# Designing a nanobody against an Isosphaeraceae thioredoxin family protein

Our target is a thioredoxin family protein from Isosphaeraceae.

Target sequence: MTNPRPIPGWTPSTPEISGASIHDLAQRHPALAVHFWAPWNGHDPTMDRNIQPIRERFAGRVHFVSCNIDLAANDELARRCRIRNVPTLVVLVDGDPREPIVGCRGPDTLAAAIEVRLVSSESKRWRPFGTR

Starting nanobody, numbered sequentially along the chain: QVQLVESGGGSVQAGGSLRLSCAASGVTSRIRVMGWFRQAPGKQREFVAAINLGLGLIYYADSVKGRFTITRDNAKNTMYLQMDSLKPEDTAVYYCNAKLLITDTSLKDYWGQGTQVTVSS

In silico complex, binder last:
Amino acid sequence: MTNPRPIPGWTPSTPEISGASIHDLAQRHPALAVHFWAPWNGHDPTMDRNIQPIRERFAGRVHFVSCNIDLAANDELARRCRIRNVPTLVVLVDGDPREPIVGCRGPDTLAAAIEVRLVSSESKRWRPFGTR
Amino acid sequence: QVQLVESGGGSVQAGGSLRLSCAASGVTSRIRVMGWFRQAPGKQREFVAAINLGLGLIYYADSVKGRFTITRDNAKNTMYLQMDSLKPEDTAVYYCNAKLLITDTSLKDYWGQGTQVTVSS
């Protein structure tokens, strides 16, 4: 499908979060994968489908959630994660965002990109959006 | 409450250009997302382009990417859609959409009445 249309009422299969809750969530889950999405974007359902088979592969290691970029409560998190496009998946390790995985990726490619973000020993913990 | 008024529609030959405008009035400070949708007779309304005003993100449907440009003049509360290299399949009623913040976690859609774009071969 070369030009997917948005699906009315569709939401991702992973739990929706608020940027206000990210600190508490990061304390409970050392690694998070956040799917940034928008209701008007026809590629986000494909991204969600591609995430499904890899959630099991990362069970116990990475907690998968979704974040709607249209909601103002999520602006701080989206900026910290340097969101420029949707779909985008961002891995947070101990609450620190790693380089965004931009665009709709197939499951194996996405899993490999997540693994790279997990093994990085360096993160910039004090890098709020707009301060660097 | 906002009101959206589209203008700039009309008839043009294939390969031509049109510029649509959407002027917003009312509680415009709460507008979070503005966009364009279109509907041809007998078809479902489809996404064309959008601006997320908080994050500065701009998106286009694949069918218009490279040919259409969405912009906004914040001072005038007006959104524009520059449509270049128009094709007969772009013929539709074009609707302006605005999503307003009700709370930080909820939005309400507002729609204009639409403006007709007709592209003849």
């Amino acid at each position: 499908m070369t030009n997917p249309r948005p699906i009315p009422g569709w939401t991702p299969s992973t739990p929706e979060i608020s940027g206000a809750s990210i600190h508490d969530l990061a304390q409970r889950h050392p690694a998070l994968a956040v799917h940034f999405w928008a209701p008007w974007n026809g590629h986000d359902p494909t991204m969600d489908r591609n995430i499904q088979p890899i959630r099991e592969r990362f069970a116990g290691r990475v907690h998968f959630v979704s974040c709607n970029i249209d909601l103002a409560a999520n602006d701080e998190l989206a900026r910290r994660c340097r969101i420029r496009n949707v779909p985008t998946l961002v891995v947070l390790v101990d609450g620190d965002p790693r380089e965004p995985i931009v665009g709709c990726r197939g499951p194996d490619t996405l899993a490999a990109a997540i693994e790279v973000r997990l093994v990085s020993s360096e993160s910039k913990r004090w890098r709020p959006f707009g301060t660097r | 409450q906002v009101q959206l008024v589209e203008s700039g529609g009309g008839s043009v030959q294939a390969g031509g250009s049109l510029r649509l405008s959407c002027a917003a009035s009312g509680v415009t400070s709460r507008i979070r997302v503005m966009g364009w949708f279109r509907q041809a007779p007998g078809k479902q309304r489809e996404f064309v382009a959008a601006i997320n005003l908080g994050l500065g993100l701009i998106y286009y449907a694949d069918s218009v990417k490279g040919r259409f440009t969405i912009t906004r003049d914040n001072a005038k509360n007006t959104m524009y859609l520059q449509m270049d290299s128009l094709k007969p399949e772009d013929t539709a009623v074009y609707y302006c959409n605005a999503k307003l913040l009700i709370t930080d976690t909820s939005l309400k859609d507002y729609w204009g009445q639409g403006t007709q774009v007709t592209v003849s071969s």

Every structure and outcome here is computed rather than measured, so real binding may differ.

## 1. V33E+Y59L+L107G

The V33E+Y59L+L107G variant is predicted to associate far less readily than the template, our best design so far, here the starting nanobody. In the template, V33 in CDR1 and L107 in CDR3 lie against target D70, with L107 also touching L71. Y59 in CDR2 covers target W40, N85 and V86. The variant has no reliable pose. Putting an acid beside D70 and shrinking two contacting side chains could each do harm, but we cannot separate the effects.

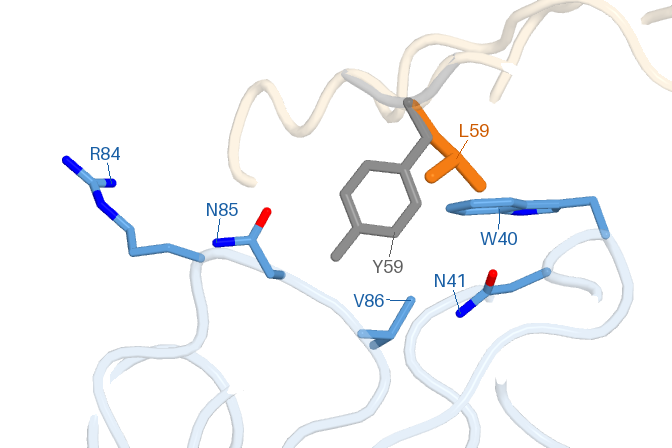
Y59L laid onto the earlier pose near target W40, N85 and V86, with the old side chain gray, the new one orange and target residues blue. The close-ups each come from a single predicted structure, whose polar contacts are dashed; a bond that most other predictions lack is treated as absent in the text.

## 2. K99E

Basically, K99E pushes predicted binding sharply downward. The CDR3 lysine only grazes target D70. Glutamate makes a salt bridge with target R5, but also brings negative charge close to D70. The pose moves: binder D109 pairs with R5 and N52 hydrogen-bonds to D70, while binder D104 stops packing against target A73. Repulsion or the displacement may outweigh the new bonds.

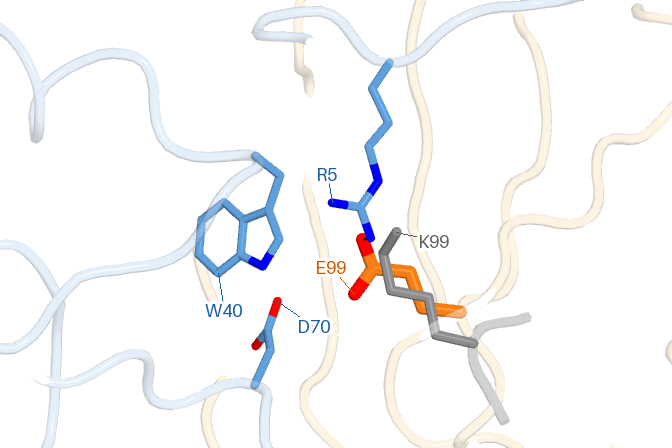
K99E with target R5, W40 and D70.

## 3. L57S+D104F+S106M

L57S+D104F+S106M yields a binder predicted to grip the target much less firmly than the template does. L57 in CDR2 rests against target R84. In CDR3, D104 makes backbone hydrogen bonds with target A72 and A73, and S106 brushes L71. No dependable pose emerges, perhaps because CDR2 loses packing surface or because CDR3 cannot fit the added bulk.

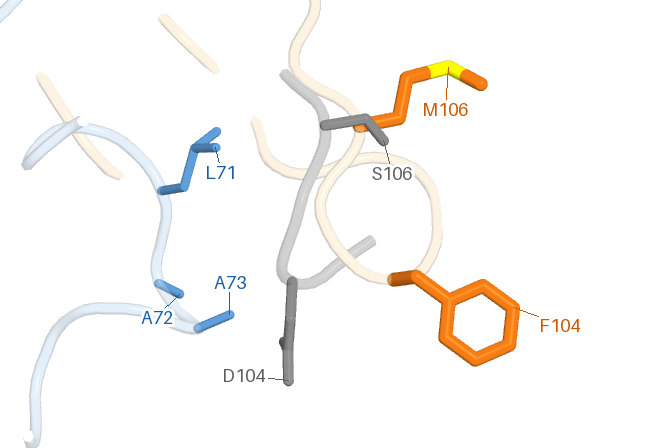
D104F and S106M laid onto the earlier pose beside target L71, A72 and A73.

## 4. D104V

The D104V variant is expected to associate about as readily as the template, which we keep. Like aspartate, valine lies against target A73 and bonds backbone to backbone with A72 and A73. Main-chain hydrogen bonds do not require a particular side chain, which probably explains why the charge is dispensable.

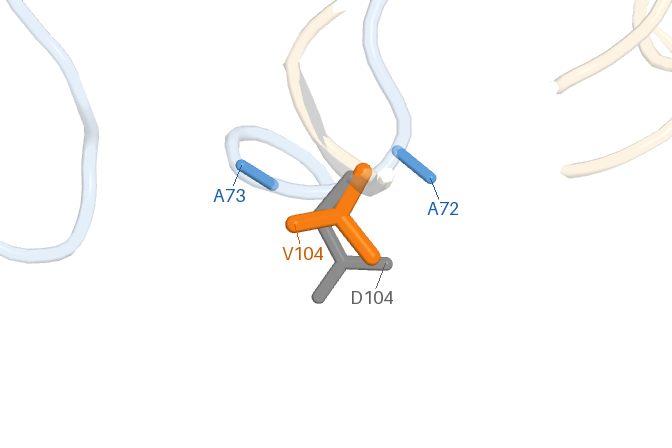
D104V beside target A72 and A73.

## 5. R32V

R32V sends predicted binding steeply downward. This CDR1 arginine hydrogen-bonds to the backbone of target I69 and D70, lies against D70 and A72, and forms a salt bridge with D75. Valine lacks the reach, the charge and the side-chain hydrogen-bond donors, and the model no longer settles on a pose. Because this substitution comes alone, it is good evidence that R32 anchors the modelled complex.

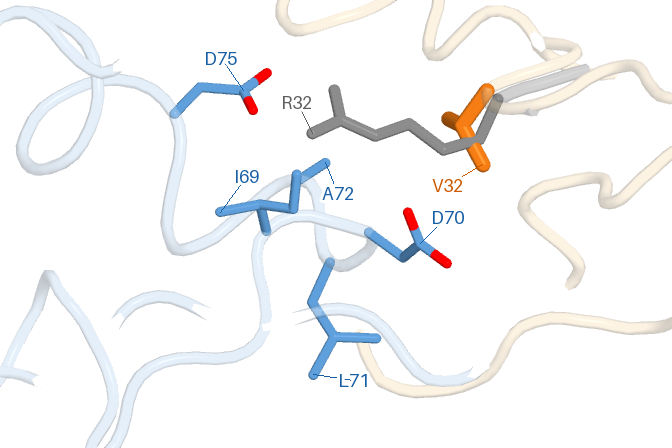
R32V laid onto the earlier pose near target I69, D70, A72 and D75.

## 6. Y59K

Y59K gives us a binder expected to hold the target more firmly, and it becomes the template. Tyrosine covers target W40, N85 and V86. Lysine keeps W40, touches N41 and hydrogen-bonds to the V86 backbone, a plausible use for a long chain with a polar tip. Around it, binder L57 gains target W40 and N85, and N52 bonds to D70, while L55 lets go of D75 and R79. The benefit may come partly from this resettling of CDR2.

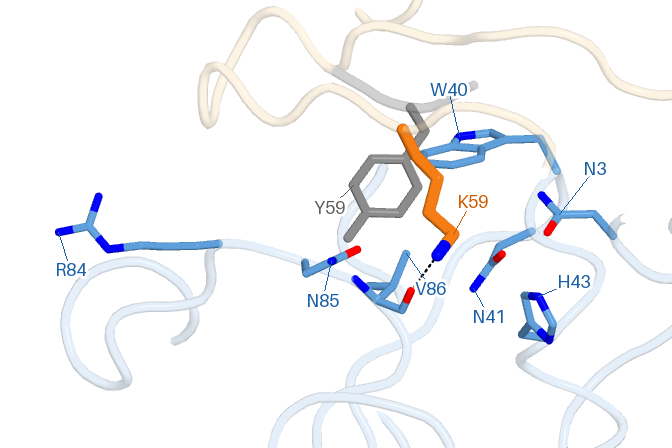
Y59K among target W40, N41, N85 and V86.

## 7. R32I+T105P+L107F

The R32I+T105P+L107F variant is predicted to associate far less readily than the template, and it has no trustworthy pose. Isoleucine cannot reproduce arginine's bonds to target I69, D70 and D75, which by analogy with R32V may be explanation enough. Still, proline also constrains CDR3 where T105 skims target L71 and A73, and phenylalanine adds bulk where L107 meets D70 and L71.

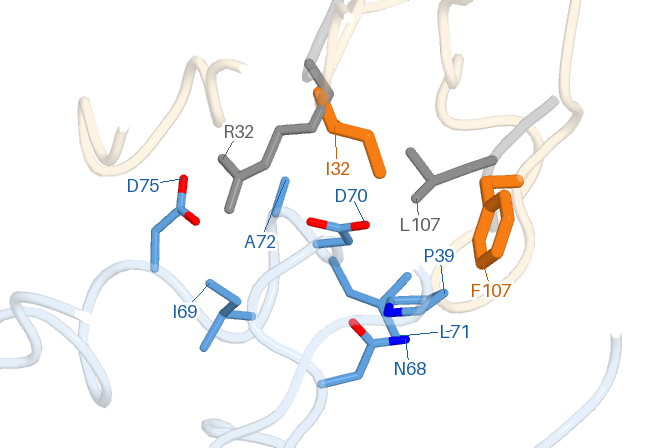
R32I and L107F near target I69, D70, L71 and D75.

## 8. V33K+L55R+T105L

Basically, V33K+L55R+T105L drives predicted binding a long way down. In the template, V33 touches target D70, L55 in CDR2 nestles against I69 and A78, and T105 makes only glancing contact. Lysine might seem a good partner for D70, yet the model cannot place this variant reliably. One suspect is arginine at 55, which brings charge to a nonpolar contact near target R79.

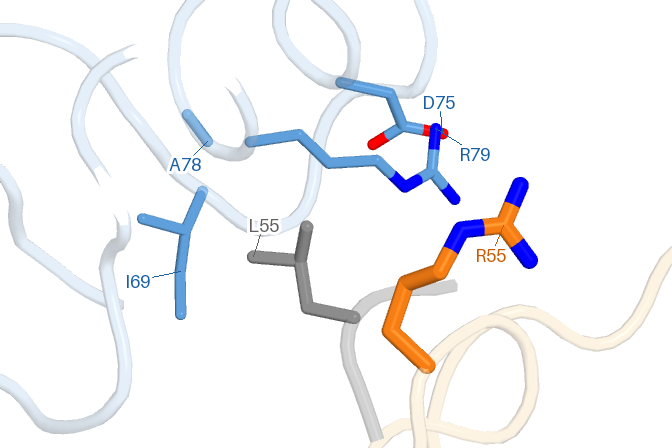
L55R laid onto the earlier pose near target I69, D75, A78 and R79.

## 9. L101I+D104T+S106E

L101I+D104T+S106E yields a binder whose predicted grip is about as firm as the template's, so we do not carry it forward. All three positions are in CDR3. Isoleucine loosens L101's contact with target A72, threonine preserves the backbone bonds to A72 and A73, and glutamate, like serine, just brushes L71. This edge of the interface seems tolerant as long as the main chain stays put.

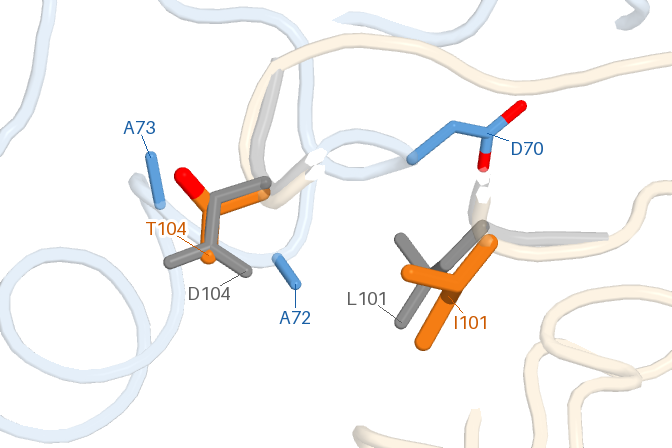
D104T and L101I near target D70, A72 and A73.

## 10. R32Y+N52K+L55S

The R32Y+N52K+L55S variant is expected to associate much less readily than the template. No convincing pose remains. Tyrosine removes the charge that pairs with target D75. Lysine replaces N52, a compact CDR2 residue that hydrogen-bonds to target D70 and the I69 backbone, and serine gives up most of the surface L55 offers to I69 and A78. With R32 gone, we learn little about the other two.

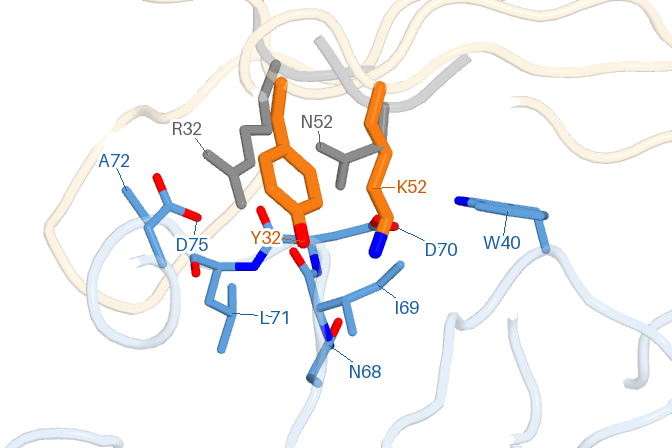
R32Y and N52K laid onto the earlier pose near target I69, D70 and D75.

## 11. L55M+L57G+T105N

L55M+L57G+T105N pushes predicted binding well downward, again without a reliable pose. Methionine keeps position 55 hydrophobic, and T105 has little contact to lose. Glycine, however, removes the side chain that lies against target W40, R84 and N85, and it may loosen CDR2. That makes L57G a reasonable suspect, though it is not isolated.

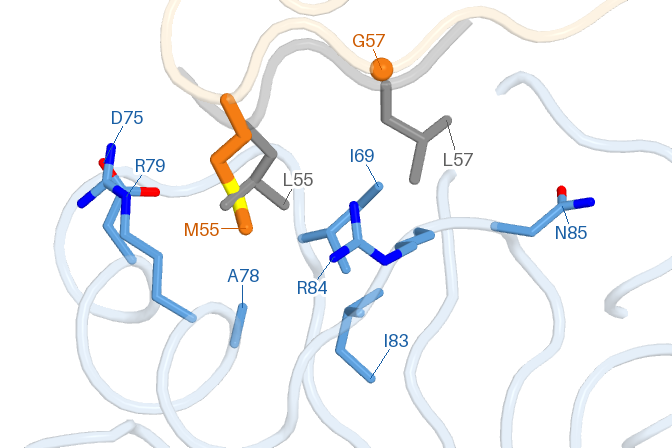
L55M and L57G laid onto the earlier pose near target I69, A78, R84 and N85.

## 12. L57I+T105V+L107P

L57I+T105V+L107P produces a binder predicted to grip far less firmly than the template. This time we have a pose to inspect. Isoleucine keeps target R84 and gains I83, but leaves W40 and N85. Binder L55 picks up target D75 and R79, while N52 loses its bond to D70. In CDR3, neither new residue holds a steady contact, and D104's backbone bonds to target A72 and A73 disappear. Proline may be bending the loop away.

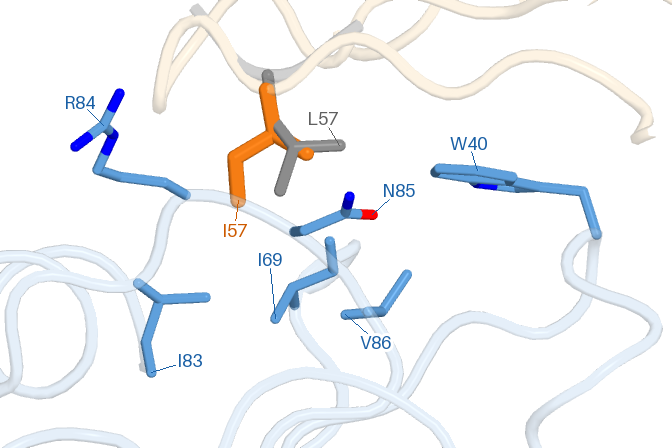
L57I near target W40, I83, R84 and N85.

## 13. L107V

The L107V variant is predicted to associate more readily than the template, and takes its place. Leucine touches target D70 and L71, whereas the shorter valine touches only L71. Binder K99 now settles against D70 and L55 regains D75, although N52 loses its D70 bond and L57 leaves W40. Perhaps the smaller side chain gives its neighbors room while preserving the hydrophobic contact.

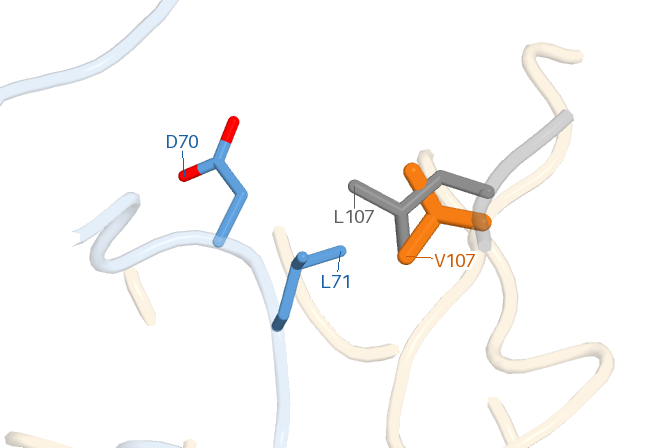
L107V beside target D70 and L71.

## 14. L55G+L57Y+K59R

Basically, L55G+L57Y+K59R pulls predicted binding far downward. These substitutions remodel much of CDR2, and no secure pose results. Glycine abandons L55's packing with target I69, D75 and A78. Tyrosine may crowd L57's place by I69, R84 and N85. Arginine keeps the charge of K59, but may not reproduce its fit against W40 or its hydrogen bonds to N85 and the V86 backbone.

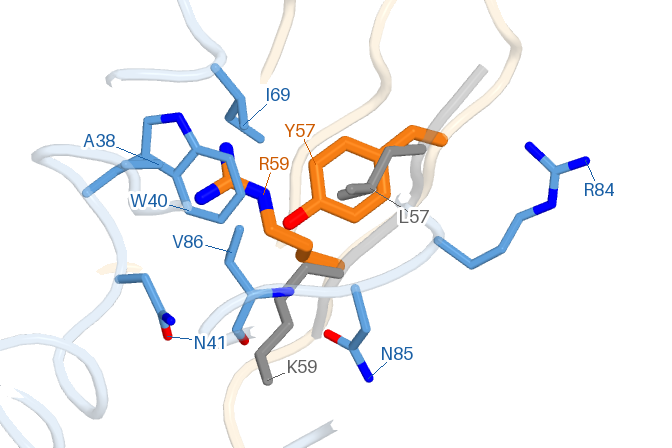
L57Y and K59R laid onto the earlier pose near target W40, R84, N85 and V86.

## 15. K99E

K99E now yields a binder expected to grip less firmly than the template, a smaller setback than before. Glutamate touches target D70, as lysine does, and again bridges to R5 while placing like charges together. Binder N52, L55 and L57 gain contacts with target D70, R79 and W40 respectively, and R32 slips off A72. Extra contacts evidently do not guarantee a better prediction.

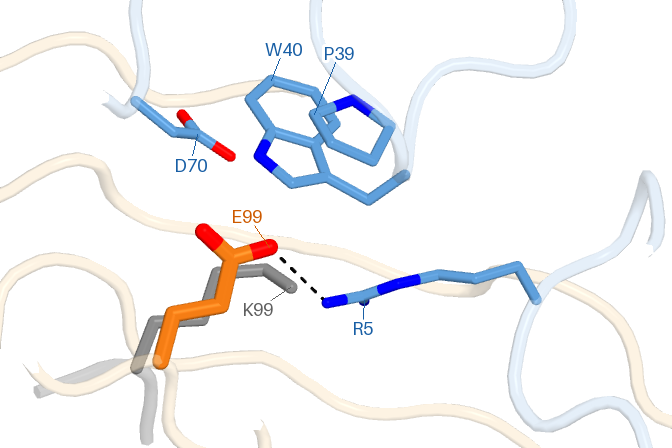
K99E with target R5, P39, W40 and D70.

## 16. L55I

The L55I variant is modelled as associating about as readily as the template, which stays. Isoleucine meets the same target residues as leucine, I69, D75 and A78, and binder L57 recovers its contact with W40. Here, hydrophobic bulk seems to matter more than where the chain branches.

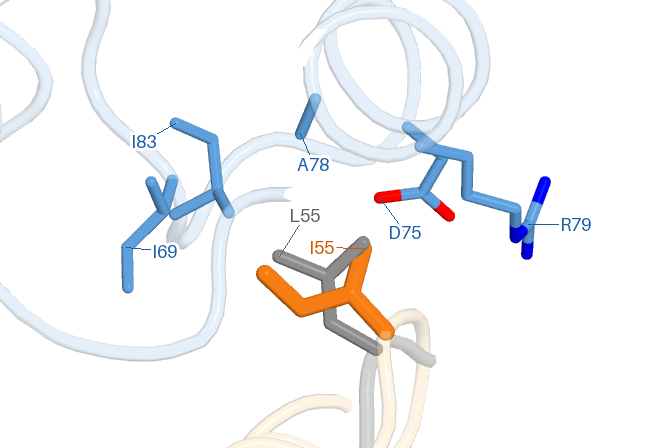
L55I near target I69, D75, A78 and R79.

## 17. K59F+K99E+D109E

K59F+K99E+D109E pushes predicted binding upward, and we carry all three forward. Phenylalanine trades lysine's hydrogen bonds for packing against target W40, I69 and N85, where an aromatic ring plausibly fits well. E99 still lies against the like-charged D70, and CDR3 position 109 has no steady contact before or after. Binder R32 gains a bond to the target L71 backbone and framework F37 meets W40, while A50, L55 and L57 each give up some packing.

Notice that K99E is unfavorable alone, yet appears in an improved combination. Its partners may offset its cost or change its surroundings, and we cannot credit any one substitution.

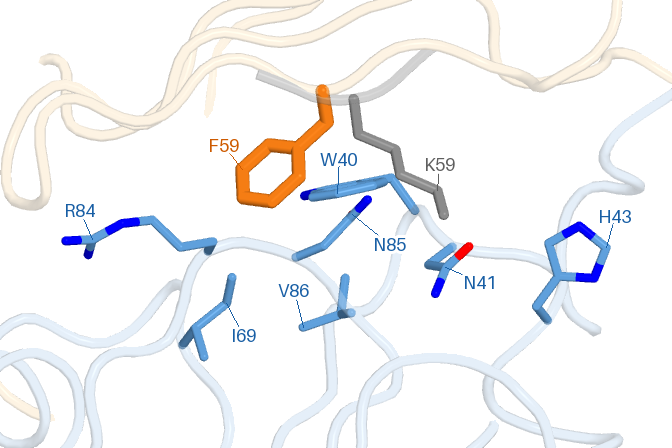
K59F among target W40, I69, N85 and V86.

## 18. L53I+T103S+S106E

L53I+T103S+S106E yields a binder predicted to grip more firmly than the template, so we adopt it. Position 53 in CDR2 and position 103 in CDR3 make no steady target contact in either form, and 106 still only grazes target L71. The gains lie in the framework: Q44 meets target P4, F47 meets N3, and R45 bonds backbone to backbone with R5. The substituted residues' own contacts do not explain the improvement.

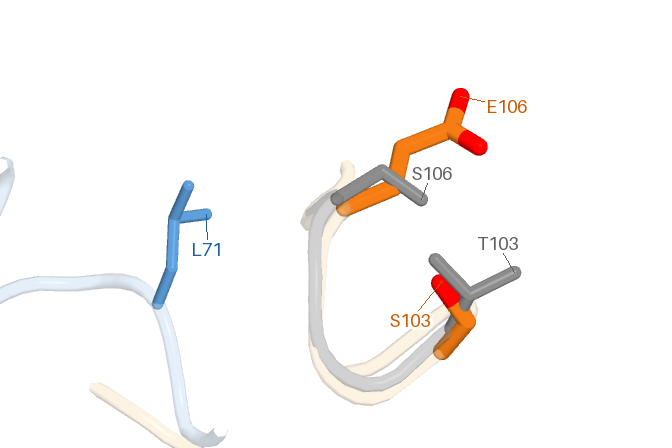
S106E and T103S with target L71.

## The final design

Our best design carries L53I+Y59F+K99E+T103S+S106E+L107V+D109E. It has a confidently modelled interface and is predicted to bind far better than the starting nanobody.

Final sequence: QVQLVESGGGSVQAGGSLRLSCAASGVTSRIRVMGWFRQAPGKQREFVAAINIGLGLIFYADSVKGRFTITRDNAKNTMYLQMDSLKPEDTAVYYCNAELLISDTEVKEYWGQGTQVTVSS

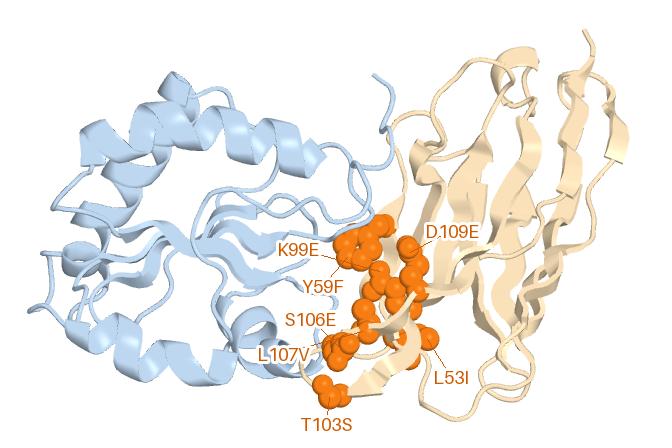
The whole final complex, with the target pale blue, the binder pale orange and side chains that differ from the start as orange spheres.

## What this target wants

Above all, the predictions favor arginine at binder position 32, bonding to the target backbone from I69 to L71 and pairing with D75. Beside it, the model retains small, nonpolar V33 against target D70 and compact, polar N52 at the I69 backbone.

In CDR2, the predictions favor leucine or isoleucine at 55, facing the target helix around A78, and keeping leucine at 57 against R84. Position 59 covers target W40, with lysine improving on tyrosine and phenylalanine serving in the best combination.

In CDR3, position 104 contributes backbone bonds to target A72 and A73, and accepts aspartate, valine or threonine. Valine is preferred to leucine at 107, against target L71. The target's N-terminal stretch is held by framework residues 37, 44, 45, 47 and 111, with a salt bridge from binder E109 to target R5.

The predictions argue against replacing R32, or introducing K99E on its own beside target D70. More tentatively, since these appear only in combinations, they disfavor charge at 33, glycine or serine at 55 and 57, and proline at 105 or 107.